Researcher: The target is an aspartyl-phosphate phosphatase of the Spo0E family, from Clostridiaceae: MSKQKELKEQIIELRNKMHIIIESKNDLLDYEVLSISQQLDHLLNEYYDVLSHIKNIKNIKKSSLEKFNR

The starting binder is an antibody Fv: VH: EVQLQQSGAELVKPGASVKLSCTSSGFTISDYTMQWVKQRPEEGLEWIGRINVESGNIKYDPKFQGKATITVDTSSNTAYLQLNSLTSEDTALYYCTRGLYGTPGETDYWGQGTLVTVSA VL: DIQMTQSPASLSASVGETVTITCRASGNVMHLLSWFQQKQGKSPQLLVYSSLILEDGVPSRFSGSGSGTQYSLKINSLQPEDFGTYYCQHDLVFPYTFGGGTKLEIK

Folding the sequences together gives this model.
Amino acid sequence: MSKQKELKEQIIELRNKMHIIIESKNDLLDYEVLSISQQLDHLLNEYYDVLSHIKNIKNIKKSSLEKFNR
Amino acid sequence: EVQLQQSGAELVKPGASVKLSCTSSGFTISDYTMQWVKQRPEEGLEWIGRINVESGNIKYDPKFQGKATITVDTSSNTAYLQLNSLTSEDTALYYCTRGLYGTPGETDYWGQGTLVTVSA
Amino acid sequence: DIQMTQSPASLSASVGETVTITCRASGNVMHLLSWFQQKQGKSPQLLVYSSLILEDGVPSRFSGSGSGTQYSLKINSLQPEDFGTYYCQHDLVFPYTFGGGTKLEIK
Repeated sequence: MSKQKELKEQIIELRNKMHIIIESKNDLLDYEVLSISQQLDHLLNEYYDVLSHIKNIKNIKKSSLEKFNR
Repeated sequence: EVQLQQSGAELVKPGASVKLSCTSSGFTISDYTMQWVKQRPEEGLEWIGRINVESGNIKYDPKFQGKATITVDTSSNTAYLQLNSLTSEDTALYYCTRGLYGTPGETDYWGQGTLVTVSA
Repeated sequence: DIQMTQSPASLSASVGETVTITCRASGNVMHLLSWFQQKQGKSPQLLVYSSLILEDGVPSRFSGSGSGTQYSLKINSLQPEDFGTYYCQHDLVFPYTFGGGTKLEIK
């Protein structure tokens, strides 16, 4: 919960920074825009990994419960 | 509860102007971007423009420059879209929507749409 | 201006199938891409934003992916309520253009 939500908030904040810079500089090739784009890619990959990890834990718990009910 | 309530359908003649309204409840529009989207019958969505309500910064798709004017009245929590020099190409359903400042494509609530019919 | 090209324009599928809808941008949109669903006679509804993040209340059978100029929306285990038209939109630079739409029909 807190890690997934924390990452989502960081992604939104970083997007906000990106939009401010794009609107002020009007240049997509600006180094700061490109740097933020790379940071955003990293955060989104981390967010995806957290979602995948949570899904795997739920699948393990479900499988264990099914074994006990047999 | 968040709602965007749009004004009623409009039947107008070519060359006229119309002003559509979008009154919001459950949030203060000053904290959001307010955006307008056009949808012609059996066609896709076209982004018209948006306003950052707090800053007053407005952006339009060049296709709508001069055609559309976006305004707001924060005291009534209402956004407006004025369409000028109407033609049959302007016959469409017009949506208002809200987005976050940093993620304007996160348009989580949409109005019900206002149908504008331009007929000779 | 960045143009969004969606494919396919229409798609027929059965309940229970998995489908994928693709959106291609004419320039890098840096993950600033949203997916919307529009059911007949209704307003569009947000499904995914920032290419990958599900809006609250959206079923987990929906997922977004992609980077750069190529993005996808995947719907696992298609349900009756998933039929409708899907749109992508970028929000990197003005204008924030939509894709042409993908109509998902029952087969």

Where does it sit?

Modeller: On a mostly helical site running from target K8 to L51, with N26 and L28 in a loop. Numbering is sequential along each chain, not an antibody scheme. The structures, and whether each change helps or hurts binding, are computed predictions that no measurement has confirmed. Each candidate is built on and compared with the template, the best design so far.

Researcher: First comes light-chain H31F, in CDR-L1. The histidine hydrogen-bonds to target D41 and rests against L44.

Modeller: It ranks better and becomes the template. Phenylalanine gives up the hydrogen bond but lies across target L40, D41 and L44. A nonpolar ring probably suits these leucines, although some contacts with target R15 and H19 fade elsewhere.

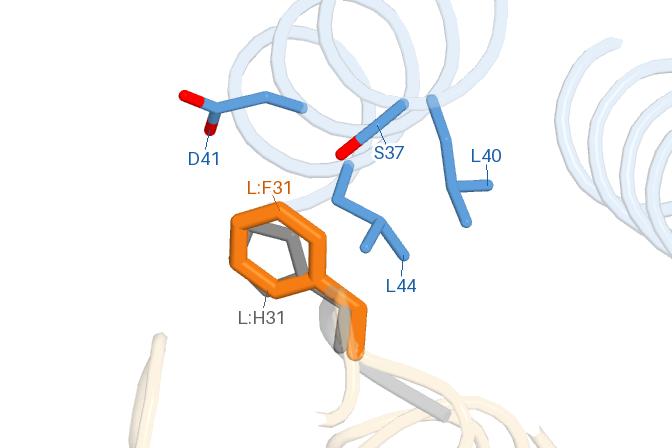
Light-chain H31F near target L40, D41 and L44, with the old side chain gray, the new one orange and target residues blue. Here and below, any dashes link polar atoms that lie close in one sampled model; the text follows the consensus of the predictions, so the two can differ.

Researcher: Next is heavy-chain N57K + light-chain M30H. The asparagine grazes target E23, and the methionine lies against S37.

Modeller: The pair ranks better, and both are kept. The histidine hydrogen-bonds to target S37 and reaches M18, while the lysine finds no lasting partner. That points toward the histidine, though this candidate cannot separate them.

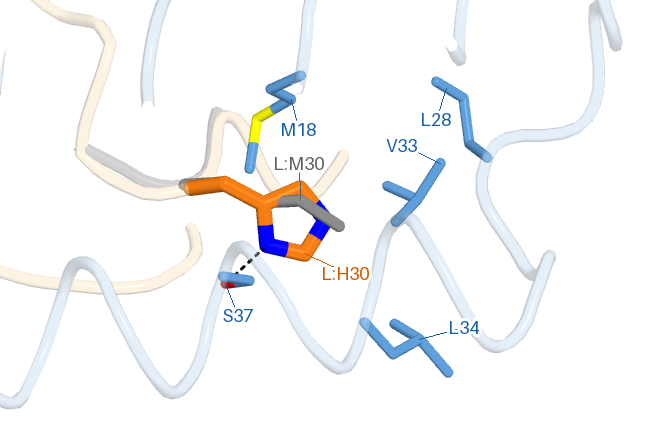
Light-chain M30H near target M18, V33 and S37.

Researcher: What about heavy-chain T103P + light-chain S50Y? The threonine touches target R15, and the serine skims I11, R15 and L44.

Modeller: That ranks far worse, with no reliable placement on the target. Tyrosine may crowd the serine's space, or proline may distort CDR-H3.

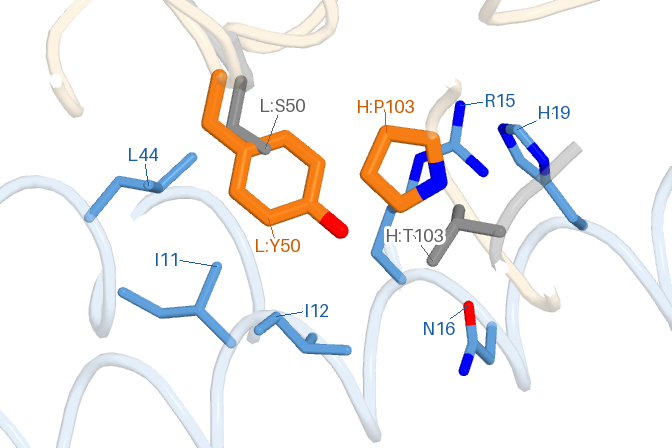
Light-chain S50Y + heavy-chain T103P around target I11, R15 and L44.

Researcher: Light-chain D56P replaces a CDR-L2 aspartate that forms a salt bridge with target K8.

Modeller: The result ranks far worse. Proline makes no persistent target contact. Losing the charge pair is a likely cause, though proline also constrains the backbone.

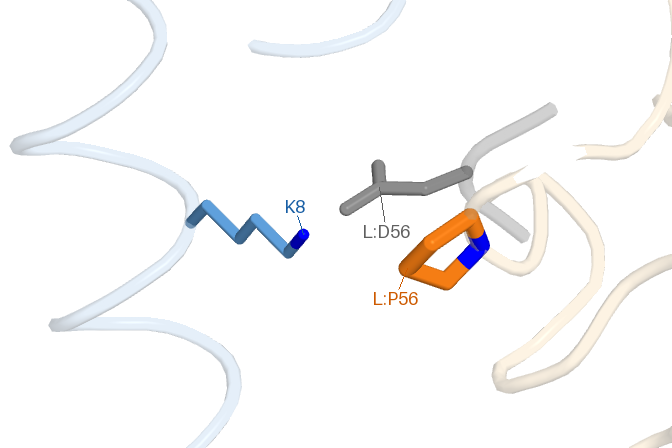
Light-chain D56P beside target K8.

Researcher: And light-chain L92F, in CDR-L3? The leucine nestles among target M18, I22 and L28.

Modeller: This one ranks better and is carried forward. The ring keeps target M18 and L28 but leaves I22. Elsewhere, heavy-chain N52 and K59 gain hydrogen bonds to target E23, while light-chain H30 loses its bond to S37. The larger hydrophobic side chain may settle the whole Fv a little differently.

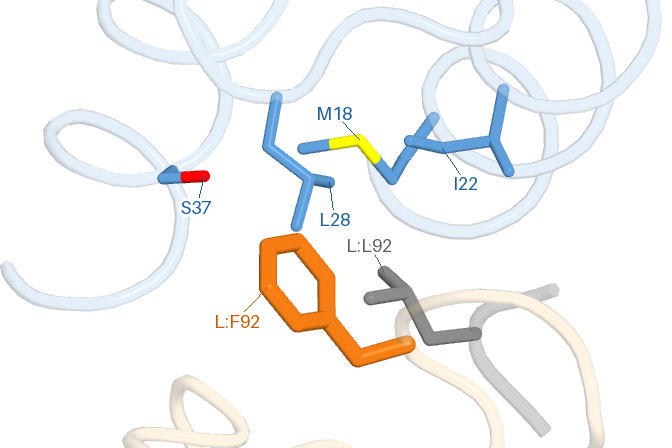
Light-chain L92F among target M18, I22 and L28.

Researcher: Then heavy-chain K57N + light-chain L52H. The lysine brushes target E23 and S24; the leucine sits against L44, Y47 and Y48.

Modeller: Together they rank far worse, and the binding position becomes uncertain. I suspect the polar histidine fits that hydrophobic patch poorly, but neither substitution is isolated here.

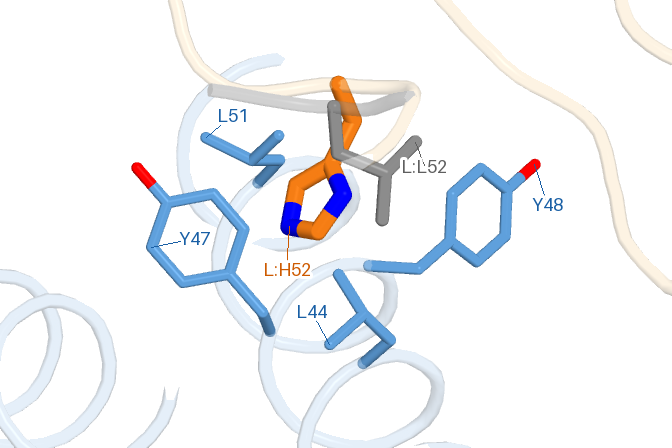
Light-chain L52H, overlaid on the template's pose, near target L44, Y47 and Y48.

Researcher: How does light-chain D91R fare? This CDR-L3 aspartate lies against target H19, with hydrogen bonds that include one through backbone.

Modeller: It ranks far worse and yields no trustworthy complex. Arginine is longer and reverses the charge, which plausibly disrupts the H19 bonds and repels nearby target R15.

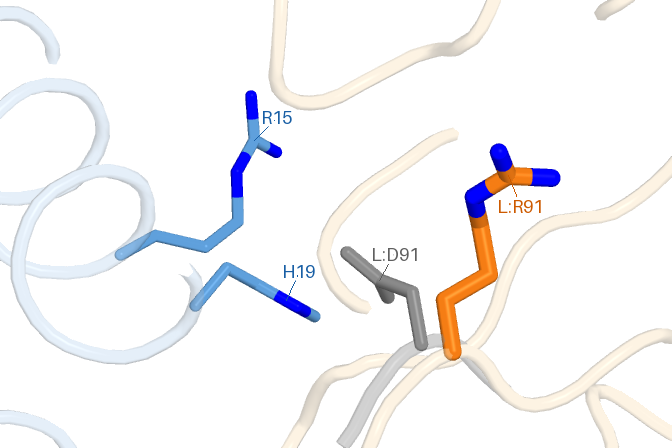
Light-chain D91R beside target R15 and H19.

Researcher: Now heavy-chain Y101W + light-chain S50W + light-chain D91Y + light-chain Y96T. In order, the old residues touch target H19 and I20, skim I11, R15 and L44, bond to H19, and graze H19.

Modeller: The combination ranks far worse, without a dependable pose. Three substitutions add bulk around target R15 and H19, so crowding is plausible, but none can be singled out.

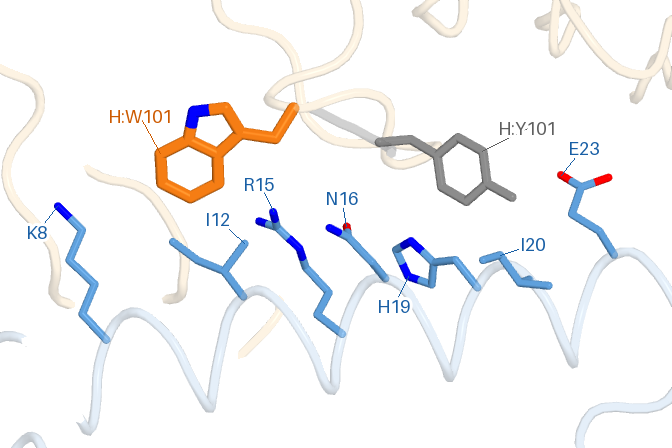
Heavy-chain Y101W near target R15, H19 and I20.

Researcher: Heavy-chain S55N changes a CDR-H2 serine that only just reaches target E23.

Modeller: It ranks worse, even though asparagine gains a hydrogen bond to E23. The contacts don't explain the drop.

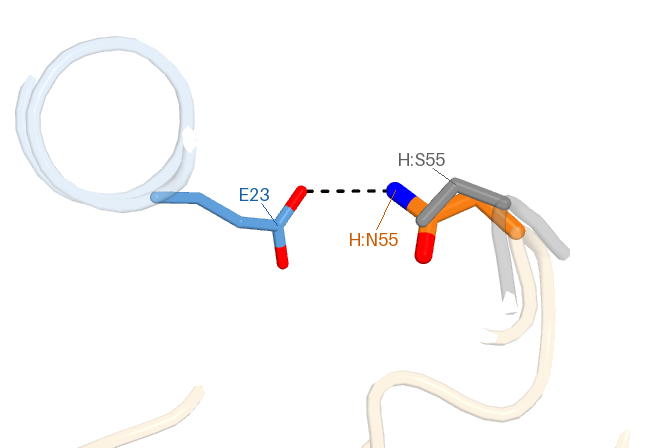
Heavy-chain S55N beside target E23.

Researcher: Consider S55N + Y101H + G102Y + T107K, all heavy-chain. The serine grazes target E23, the tyrosine touches H19 and I20, the glycine has a backbone hydrogen bond to N16, and the threonine has no regular partner.

Modeller: This set ranks better, and all four enter the template. Heavy-chain N55 bonds to target E23, H101 makes a backbone hydrogen bond to R15, and Y102 keeps the N16 bond while leaning on that residue. Heavy-chain K107 stays unengaged, but L100 now meets target R15, and P104 meets E9 and I12. Since S55N alone ranks worse, a reseated CDR-H3 is the likelier explanation, with no single substitution earning the credit.

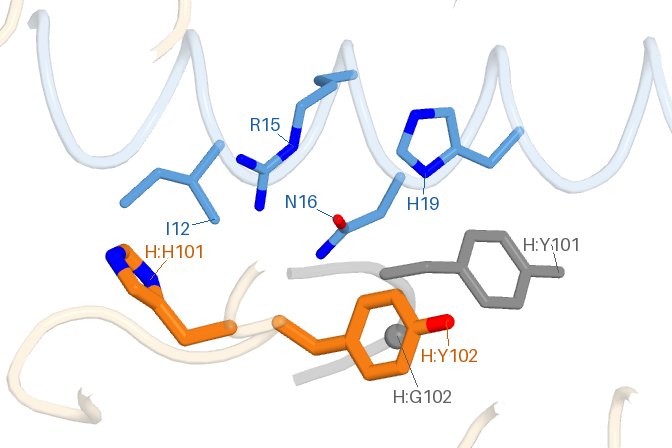
Heavy-chain Y101H + G102Y near target R15, N16 and H19, with the old binder overlaid on the new pose.

Researcher: What happens with light-chain F31N? The ring currently covers target D41, L44 and N45.

Modeller: The candidate ranks worse. Of those contacts, asparagine retains only L44, presumably being too small and polar to cover the helix surface.

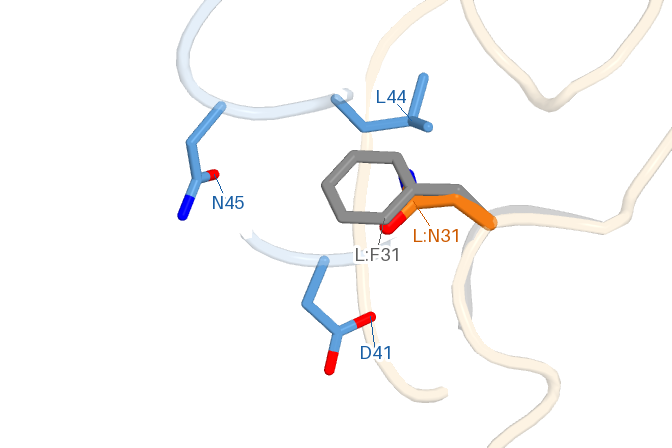
Light-chain F31N near target D41, L44 and N45.

Researcher: And light-chain F31K, replacing the same ring over target D41, L44 and N45?

Modeller: Lysine also ranks worse. It forms a salt bridge with target D41 and touches L44, but neighbouring light-chain H30 loses its own bond to D41. With phenylalanine ahead of histidine, asparagine and lysine, nonpolar coverage seems to matter more here than polar pairing.

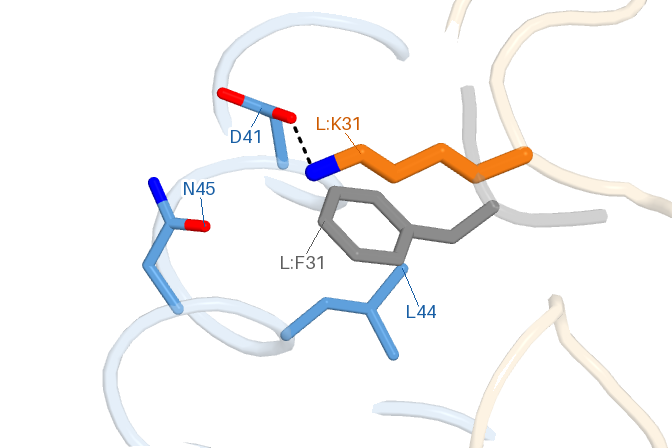
Light-chain F31K near target D41, L44 and N45.

Researcher: Take L32A + L52Q + D91E + V93A, all light-chain. The first leucine touches target R15 and L40, the second L44, Y47 and Y48. The aspartate bonds to H19, and the valine meets L28.

Modeller: They rank far worse, and no convincing pose emerges. Three hydrophobic contacts are trimmed or made polar while the H19 partner lengthens; any of these could contribute.

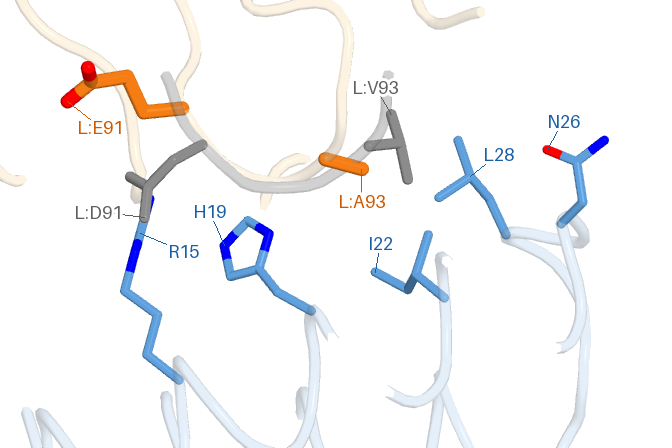
Light-chain D91E + V93A near target H19 and L28.

Researcher: Light-chain S50K swaps the serine that lightly touches target I11, R15 and L44.

Modeller: On its own it ranks far worse, leaving the placement unresolved. A long cation beside target R15 may both clash and repel. The candidates carrying tyrosine or tryptophan here fare similarly, which fits a need for something small, although they contain other substitutions.

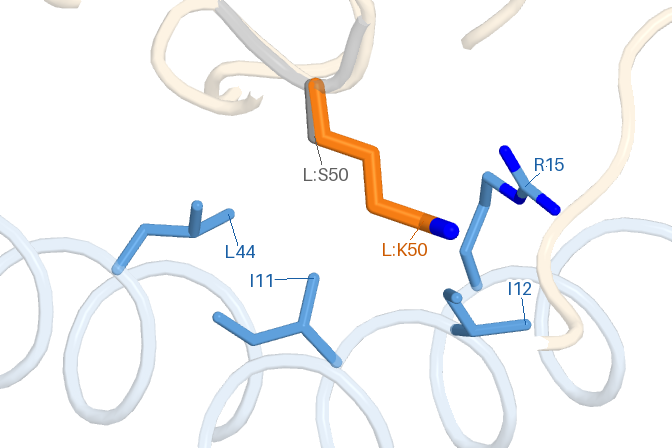
Light-chain S50K, overlaid on the template's pose, near target I11, R15 and L44.

Researcher: How about light-chain H30R + F31N + D91Y + V93L? The histidine touches target S37 and bonds to D41, the phenylalanine covers D41, L44 and N45, the aspartate bonds to H19, and the valine meets L28.

Modeller: That group ranks far worse, with no credible docked arrangement. F31N is already unfavorable alone, and every candidate replacing light-chain D91 falls steeply, but their shares here are unknown.

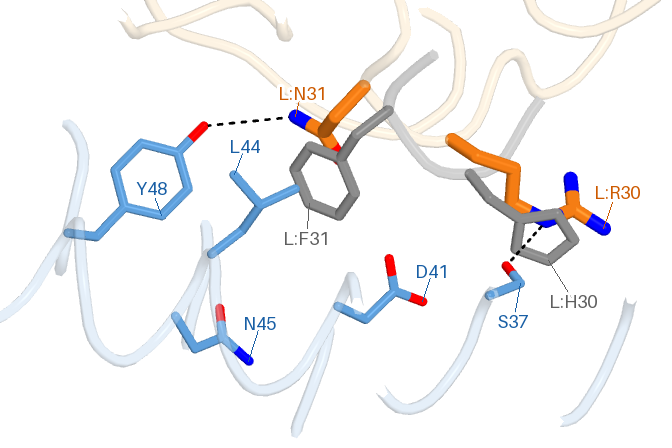
Light-chain H30R + F31N near target S37, D41 and L44.

Researcher: And light-chain H30R alone, replacing that histidine against target S37 and D41?

Modeller: It ranks worse. Arginine keeps target S37 but loses D41, despite their opposite charges, and neighbouring contacts with L40, N45 and Y48 disappear. The compact ring probably fits a spacing that the longer chain cannot.

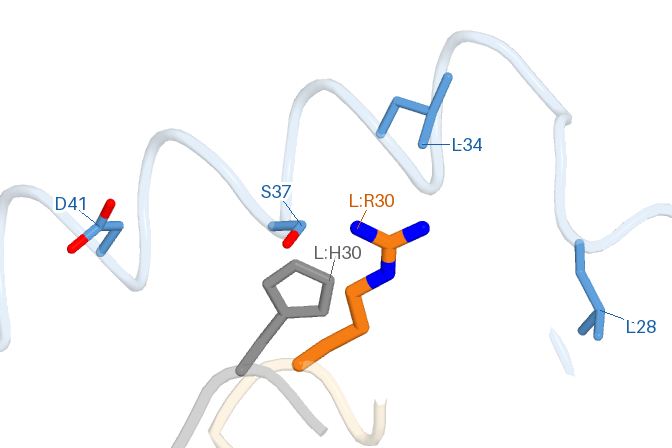
Light-chain H30R near target S37 and D41.

Researcher: Heavy-chain K57N, by itself, changes a lysine now resting against target E23.

Modeller: It ranks about the same, so the template keeps lysine. Asparagine touches E23 too, suggesting the charge matters little. That also supports, in a different background, the light-chain substitutions driving both earlier pairs involving this position.

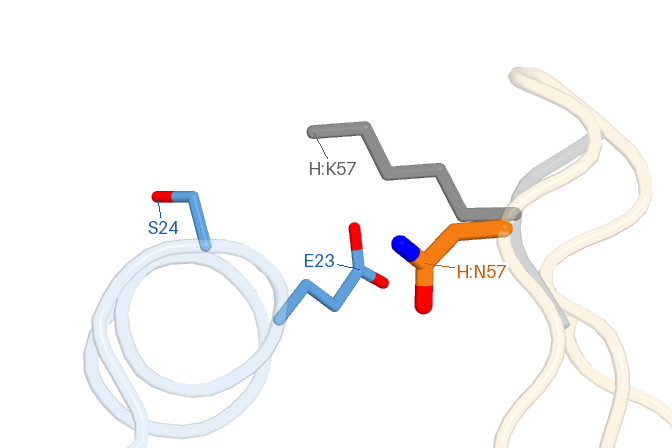
Heavy-chain K57N beside target E23 and S24.

Researcher: What of light-chain F94L? The phenylalanine touches target I22, E23 and N26, with a backbone hydrogen bond to N26.

Modeller: The ranking is essentially unchanged, and phenylalanine stays. Leucine preserves the I22 contact and the backbone bond, which may be what counts here.

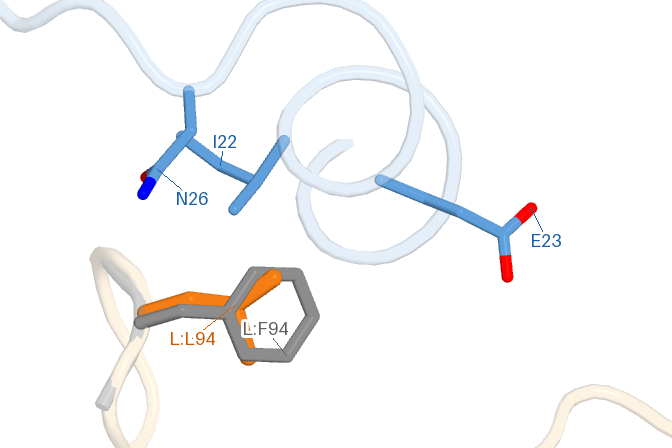
Light-chain F94L near target I22, E23 and N26.

Researcher: Which design comes out best overall?

Modeller: The one with light-chain M30H + H31F + L92F and heavy-chain S55N + N57K + Y101H + G102Y + T107K. It ranks far better than the start, with a confidently predicted interface: VH: EVQLQQSGAELVKPGASVKLSCTSSGFTISDYTMQWVKQRPEEGLEWIGRINVENGKIKYDPKFQGKATITVDTSSNTAYLQLNSLTSEDTALYYCTRGLHYTPGEKDYWGQGTLVTVSA VL: DIQMTQSPASLSASVGETVTITCRASGNVHFLLSWFQQKQGKSPQLLVYSSLILEDGVPSRFSGSGSGTQYSLKINSLQPEDFGTYYCQHDFVFPYTFGGGTKLEIK

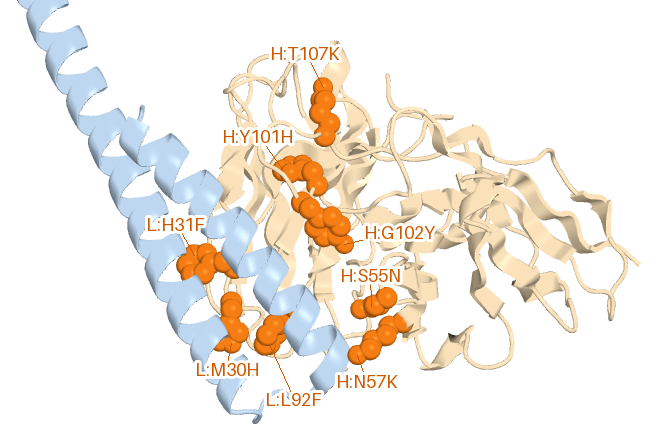
The final complex, with the target pale blue, the binder pale orange and side chains that differ from the start as orange spheres.

Researcher: So what does this target want from a binder?

Modeller: The predictions favor hydrophobic cover on two patches. Light-chain F31 and L52 cover the surface around target L44, with I53 extending it to I11 and Y47. Light-chain F92 and V93 cover target L28, and either phenylalanine or leucine at light-chain 94 serves I22.

They also favor particular polar partners: light-chain D56 for target K8, D91 for H19, and H30 for S37 and D41. Heavy-chain CDR-H3 lies along target I12, R15 and N16, while CDR-H2 surrounds E23, with R50 supplying a salt bridge.

They argue against bulk or positive charge at light-chain 50 and 91, proline at light-chain 56, arginine at light-chain 30, and polar replacements at light-chain 31 or, less certainly, 52. An extra hydrogen bond or salt bridge does not by itself improve predicted binding, especially when it costs hydrophobic cover.